User: What surface does this minibinder cover on the SIS domain-containing protein from Lacrimispora indolis?

Target, possibly one domain of the protein: MLIEAINKNYEKLNESDIRNDFLNTCQQVESSANLLKIAKEIRKSQNVVYGTGQAQSHCAMEMQRLFVQMNKYIYYVGASDELYMLSKNLGPDDLVIVISLSGNVQKIKVTLQLLHLKKVKLVSITNLQSNLLAGMSDYSLYAVSNPVKIGEHLYHNSFVNFLTVIEYVFLSYIEVSEGQSPSIYLFSTVFRNISYPDLSMRTDSPLPLGTSVISLELSQYKQEI

Starting binder: MSAYDQARFLLRSKARYLYDEGVITRDQYDEFIRRINNAGDDAEELLDIYLQLYILHYIKLAQ

Predicted structure:
């Protein structure tokens, strides 16, 4: 009952906010020189993907699922201790992809430093902000996922656009592997006229980036049930 | 293959996945497929379908 009510409110309210964040994510990712570079690195590497939290781990598992369709295995790591143990044996032929909302990865900083010493390539996928993980990464991609206040001290960030970024990486991989290029850039062509028609029109919204009912506490509340 | 053809293909693949995973019913799946096929090159309809499917996918992942 509570979860159903939250999900219905999430769908109703977040579609509007997620629409703008989605279009901004598409624009940000399609303009990134890193998208094609990451796809090429995945192709030539043994790949590992790690999520710093529960939602990020679900995104990491989805990335593994997607790439199986192209007979490309990206090994999902479920725990920071496992990532540390792997980092002892990884080398220049390996790529590690870290998915983190904030990019504040102090808990795994030692592991990331070891990867650097082992000359392992590091890719970050984070919210669009300056962060430690991106600063330590060889390549970075960004989702646009704005926090929305849903209670007095309670904020939520949707991970829908992390799925979007992961799908862009997968489509870019298909492009480099199959030699067909149009599908990625054609999302910007398909959706371009839907996005905000003018940056000045975005000033009509008092909080254009901040109205989502998705919350971190939904995850915490669900875990307590 | 046009950009719209590719977008519709990806949407149909996402809908099939959600059906196979039990996130949507057969009737919901058939309706998504009908909407995708009937959308043609209607970017607004394709975006609406995109967001609905991605929200459903995210909700499943968040369970």
């Amino acid at each position: 009952m509570l979860i159903e009510a939250i999900n219905k409110n999430y769908e109703k309210l977040n579609e509007s906010d997620i629409r703008n964040d989605f279009l901004n994510t598409c624009q940000q990712v399609e303009s990134s020189a890193n998208l094609l570079k990451i796809a090429k690195e995945i192709r030539k590497s043994q790949n590992v993907v790690y999520g710093t939290g529960q939602a990020q781990s679900h995104c990491a598992m989805e990335m593994q699922r997607l790439f199986v369709q192209m007979n490309k295995y990206i090994y999902y790591v479920g725990a920071s201790d496992e990532l540390y143990m792997l980092s002892k044996n990884l080398g220049p032929d390996d790529l590690v992809i870290v998915i983190s909302l904030s990019g504040n990865v102090q808990k795994i900083k030692v592991t990331l430093q070891l990867l650097h010493l082992k000359k392992v390539k590091l890719v970050s996928i984070t919210n669009l902000q300056s962060n430690l993980l991106a600063g330590m990464s060889d390549y970075s991609l960004y989702a646009v996922s704005n926090p929305v206040k849903i209670g007095e001290h309670l904020y939520h960030n949707s991970f829908v656009n992390f799925l979007t970024v992961i799908e862009y990486v997968f489509l870019s991989y298909i492009e480099v592997s199959e030699g067909q290029s149009p599908s990625i850039y054609l999302f910007s062509t398909v959706f371009r006229n839907i996005s905000y028609p003018d940056l000045s029109m975005r000033t009509d919204s008092p909080l254009p980036l901040g109205t989502s009912v998705i919350s971190l506490e939904l995850s915490q509340y669900k875990q307590e049930i | 293959m046009s950009a719209y053809d590719q977008a519709r293909f990806l949407l149909r693949s996402k809908a099939r996945y959600l059906y196979d995973e039990g996130v949507i019913t057969r009737d919901q799946y058939d309706e998504f497929i009908r909407r995708i096929n009937n959308a043609g090159d209607d970017a607004e309809e394709l975006l609406d379908i995109y967001l609905q499917l991605y929200i459903l996918h995210y909700i499943k992942l968040a369970q």

Model: It covers a mostly helical surface where hydrophobic patches lie among charged side chains. The binder's third helix runs from target I194, F191 and F22 toward F159 and H58, while its first helix reaches target V190, S183 and R65. All structures and binding effects described here are predictions, and none is measured.

User: What does A7→V do in the first helix?

Model: It is predicted to be advantageous. Alanine has no stable contact, whereas valine rests against target L186 and V190, so its branched side chain probably fills space beside this nonpolar patch. The binder also shifts, bringing its L46 onto target F191 and switching its K14 salt bridge from target E167 to E62. This becomes the working design.

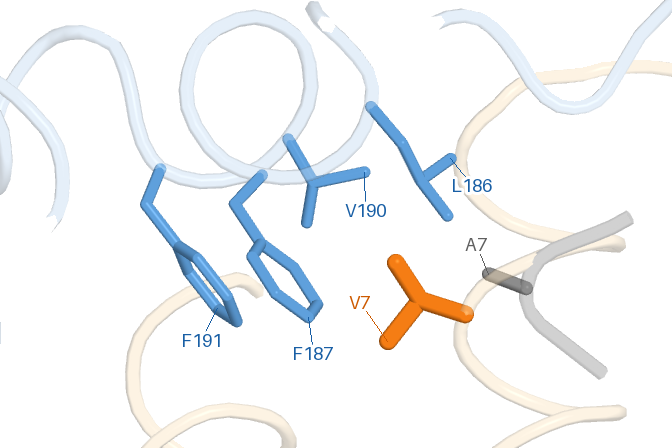
A7→V beside target L186, F187, V190 and F191, with the old side chain gray, the new one orange and target residues blue. These views use one predicted model apiece and draw its polar contacts as dashes; some don't hold up in repeat predictions, and the text doesn't count them.

User: What about V7→A together with A62→G?

Model: The calculation disfavors the pair. Alanine at position 7 keeps target L186 but loses V190. Near the end of the third helix, glycine only grazes target H58, Q220 and Q223, where alanine has no regular partner. Undoing the valine likely contributes, given the previous comparison, and V7 stays.

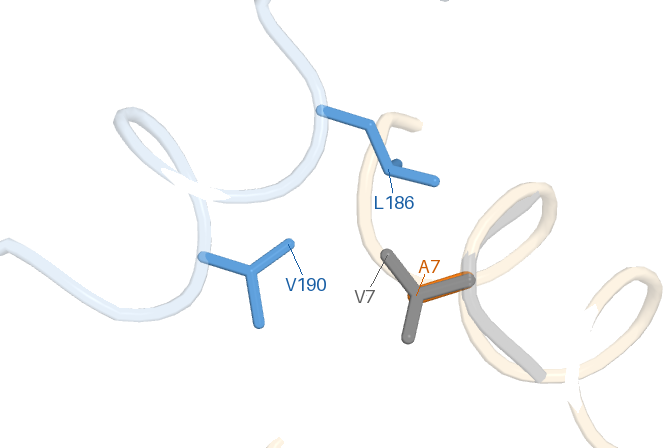
V7→A near target L186 and V190, with the old binder overlaid on the new pose.

User: How does Q6→A fare?

Model: It is predicted to be severely damaging. This first-helix glutamine lies against target P182 and L186, and alanine may be too short to replace it. The mutant cannot be placed on the target with confidence, so that explanation is tentative.

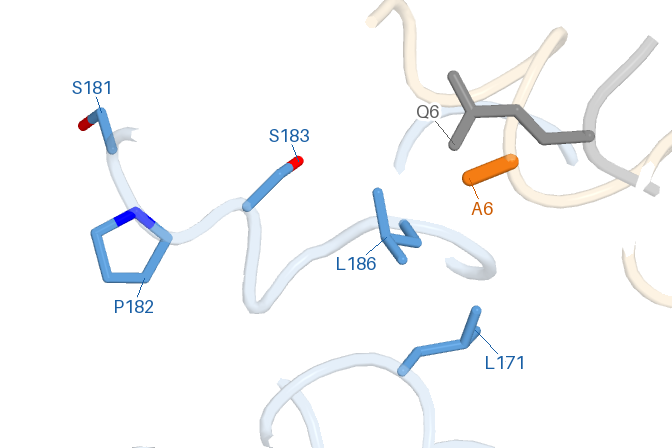
Q6→A with target S181, P182, S183 and L186.

User: And K14→E with Y17→F, in the same helix?

Model: This design is strongly disfavored. Binder K14 forms a salt bridge with target E62, though close to the positive R65, and binder Y17 leans on that arginine. Glutamate might repel target E62, while phenylalanine removes a hydroxyl. No reliable pose emerges, and neither mutation can be blamed alone.

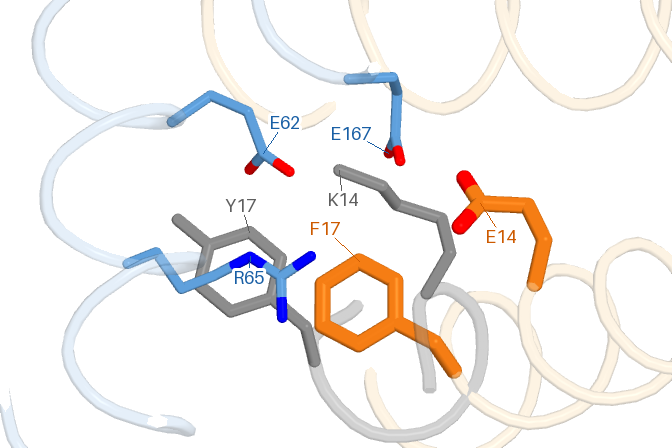
K14→E and Y17→F with target E62, R65 and E167.

User: What happens with A3→R?

Model: The calculation weighs heavily against it. At the start of the first helix, alanine touches target T189. Arginine keeps that contact and adds target L186 as the binder moves. The contacts do not explain the penalty, though a long, charged side chain may be awkward here.

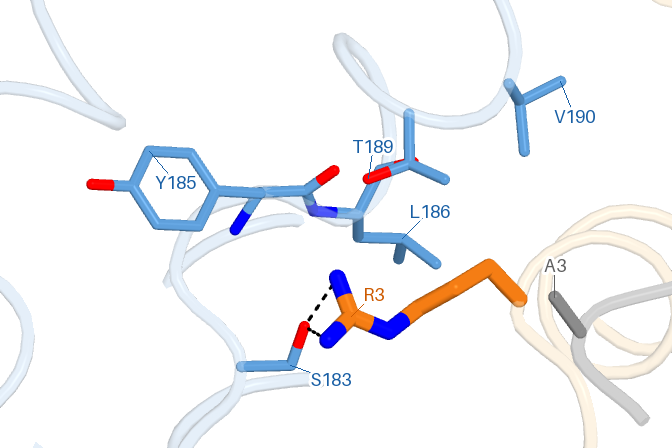
A3→R near target Y185, L186, T189 and V190.

User: In the third helix, what do Q52→I and H57→N do?

Model: Together they are predicted to be damaging. Q52 merely brushes target L216, and isoleucine finds no lasting partner. H57 lies against target E62 and L163, whereas asparagine hydrogen-bonds to E62 and leaves L163. Binder Y58 also loses target H156 in the shifted pose. Lost packing may outweigh the new contacts, but the two mutations' effects cannot be separated.

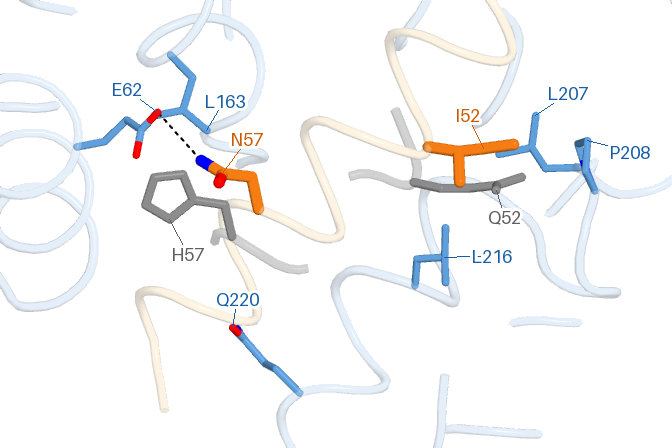
Q52→I and H57→N with target E62, L163, L216 and Q220.

User: How about K14→R?

Model: It is strongly disfavored, despite preserving the charge. Like lysine, arginine pairs with target E62 and sits near target R65. Elsewhere, binder Y54 loses its packing against target E167, and binder L51 gains target I18. These modest differences leave the size of the penalty unexplained, but positive charge alone appears insufficient here.

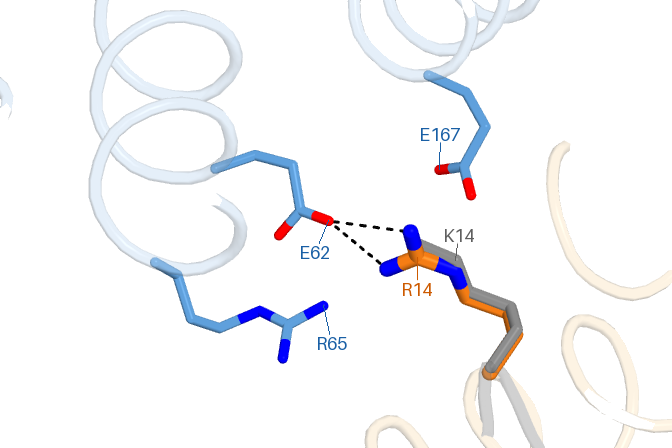
K14→R among target E62, R65 and E167.

User: What comes of Y58→W plus A62→T?

Model: The calculation favors this design. Late in the third helix, tyrosine contacts target H156, S158 and F159 and hydrogen-bonds to H156. Tryptophan gives up that bond but keeps those neighbors and adds target L13 and V160. Threonine, replacing an unengaged alanine, only skims target I3, I6, Q54 and H156. The larger ring plausibly helps by covering more nonpolar surface, although its contribution is not isolated. Both mutations join V7 in the working design.

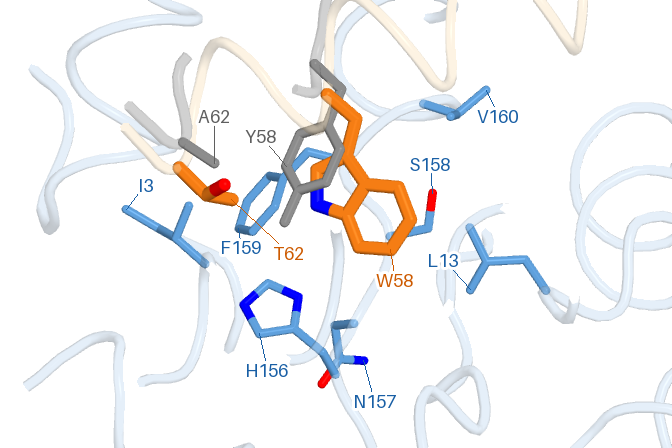
Y58→W and A62→T with target I3, L13, H156, S158, F159 and V160.

User: What does E44→Y do?

Model: It is predicted to be very damaging. Early in the third helix, glutamate forms a salt bridge with target R19 and rests on I194. Tyrosine keeps target I194, reaches Y196 and R202, and hydrogen-bonds to the S195 backbone, but cannot pair charges with R19. The binder shifts, and its Y54 and H57 lose packing. The new contacts apparently fail to make up for those lost.

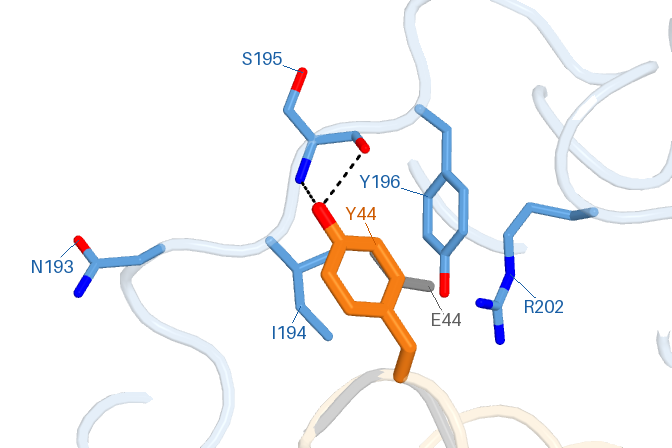
E44→Y near target I194, S195, Y196 and R202, with the old binder overlaid on the new pose.

User: And Y54→M, midway along that helix?

Model: It is disfavored. Tyrosine lies across target V160, L163 and E167 and hydrogen-bonds to E167. Methionine retains the nonpolar neighbors but loses the glutamate, which pairs with binder K14 as the pose changes. This suggests that the site suits a ring with a polar tip.

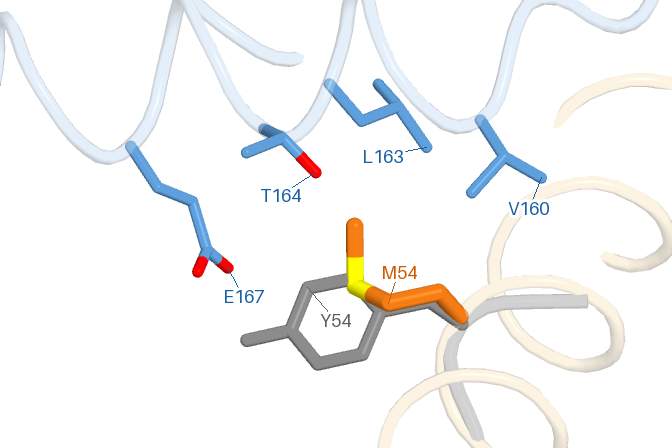
Y54→M beside target V160, L163, T164 and E167, with the old binder superimposed on the new pose.

User: What about combining E44→D and L47→V?

Model: The predicted damage is large. Aspartate preserves the salt bridge to target R19 and the contact with I194, adding S195 and R202. Valine keeps leucine's target neighbors R19, F22 and F191 but loses I194. Both side chains are shorter, which may force the binder to reseat, though this design alone cannot apportion the cost.

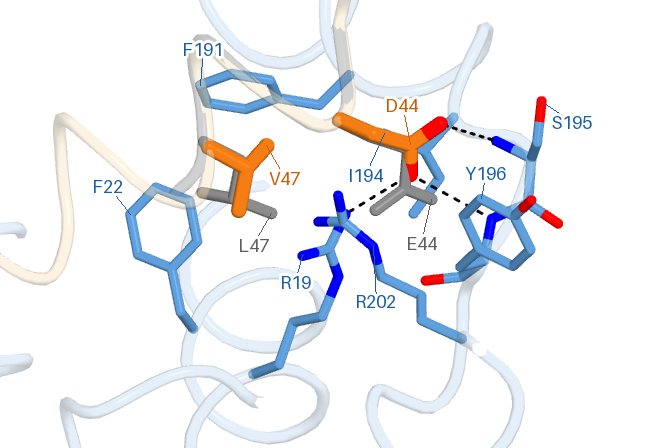
E44→D and L47→V with target R19, F22, F191, I194 and R202, the old binder overlaid on the new pose.

User: And L47→V by itself?

Model: It too is strongly disfavored, so it needs no help from E44→D to cause a large penalty. Here valine touches the same target residues as leucine: R19, F22, F191 and I194. Yet the binder moves, separating its L46 from target F191, its Y54 from V160 and its K14 from E62. Leucine's reach may set the spacing of the interface, and beta-branched valine is also generally less suited to helices.

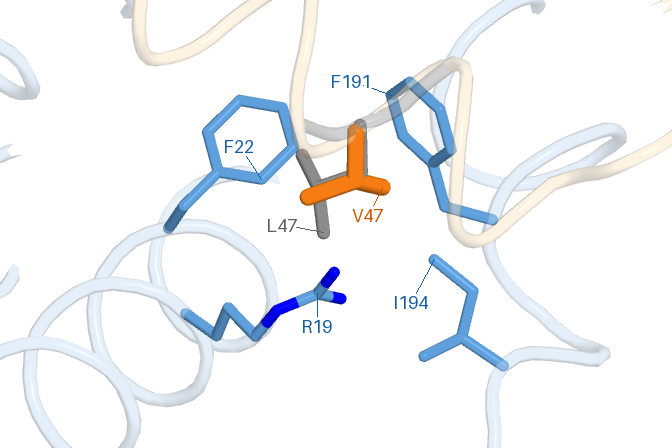
L47→V among target R19, F22, F191 and I194, with the old binder superimposed on the new pose.

User: What is the effect of K60→M?

Model: It is predicted to be highly damaging. This lysine, late in the third helix, has only glancing contact with target H58, and methionine has no consistent partner. The pose changes and binder Q63 loses a backbone hydrogen bond to target Q54, but the contacts offer no clear reason for so large an effect.

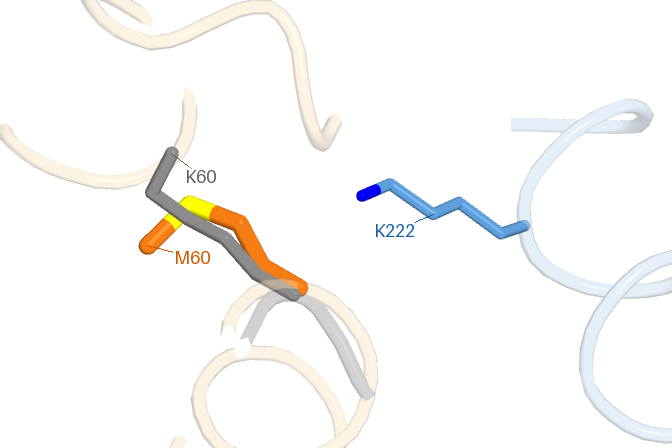
K60→M and target K222, with the old binder overlaid on the new pose.

User: How do Q52→E and I59→A fare together?

Model: The calculation strongly disfavors them. In the working design, Q52 just reaches target Y10 and I59 sits against target I6. Neither replacement maintains a target contact, and binder Y54 slips off target L163. Removing isoleucine's hydrophobic bulk is a plausible cause, but the added negative charge could also matter.

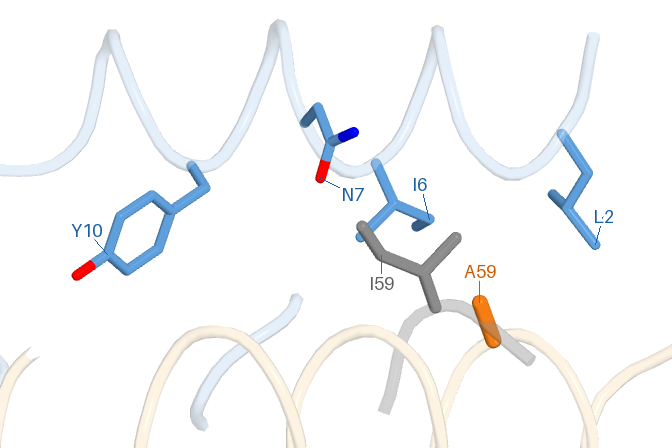
I59→A with target L2, I6, N7 and Y10.

User: What about Y17→K with E44→S?

Model: This pair is predicted to be severely damaging. Lysine replaces a ring resting on target R65 with a like charge. Serine gives up glutamate's salt bridge to target R19 and its contact with I194, touching R202 instead. As the binder shifts, its E45 and D48 also pair with target R202. Repulsion and the lost salt bridge could each contribute.

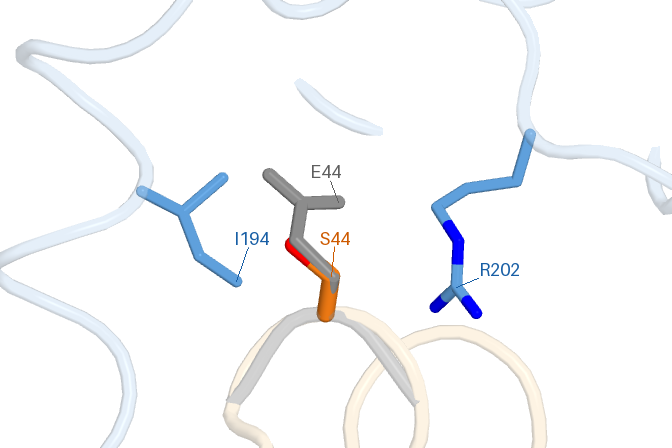
E44→S near target I194 and R202, with the old binder superimposed on the new pose.

User: Which design comes out best overall?

Model: The working design carrying A7→V, Y58→W and A62→T does. It is strongly favored over the start, and its interface is predicted with confidence.

Its sequence: MSAYDQVRFLLRSKARYLYDEGVITRDQYDEFIRRINNAGDDAEELLDIYLQLYILHWIKLTQ

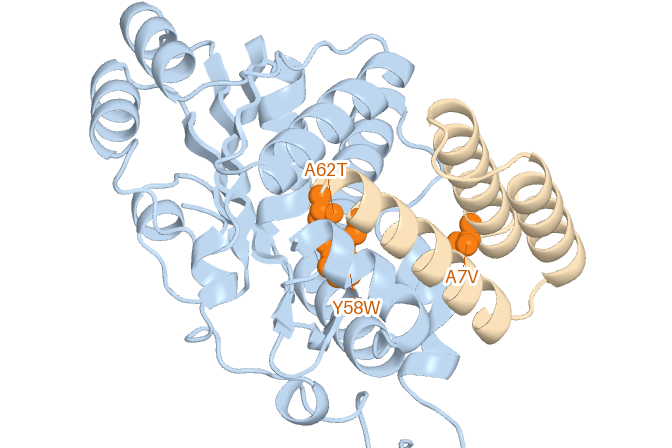
The whole final complex, with the target pale blue, the binder pale orange and side chains that differ from the start as orange spheres.

User: What does this target want from a binder?

Model: The predictions favor closely fitted hydrophobic side chains along both contacting helices. That means binder valine at 7 against target L186 and V190, and leucine at 47 against target F22, F191 and I194. Tryptophan at 58, favored together with threonine at 62, covers target L13, F159 and V160.

They also favor specific polar partners: binder E44 for target R19, binder K14 for target E62, binder Y54 for target E167, and binder Q6 beside target S181 and P182. Binder Y17, H57 and I59 look worth keeping, though that evidence comes from paired mutations.

The calculation argues against shortening binder positions 6 or 47, putting arginine at 3 or 14, placing methionine at 54 or 60, and trading the charge at 44 for an aromatic ring. Extra local contacts do not ensure better predicted binding, particularly when the rest of the binder moves.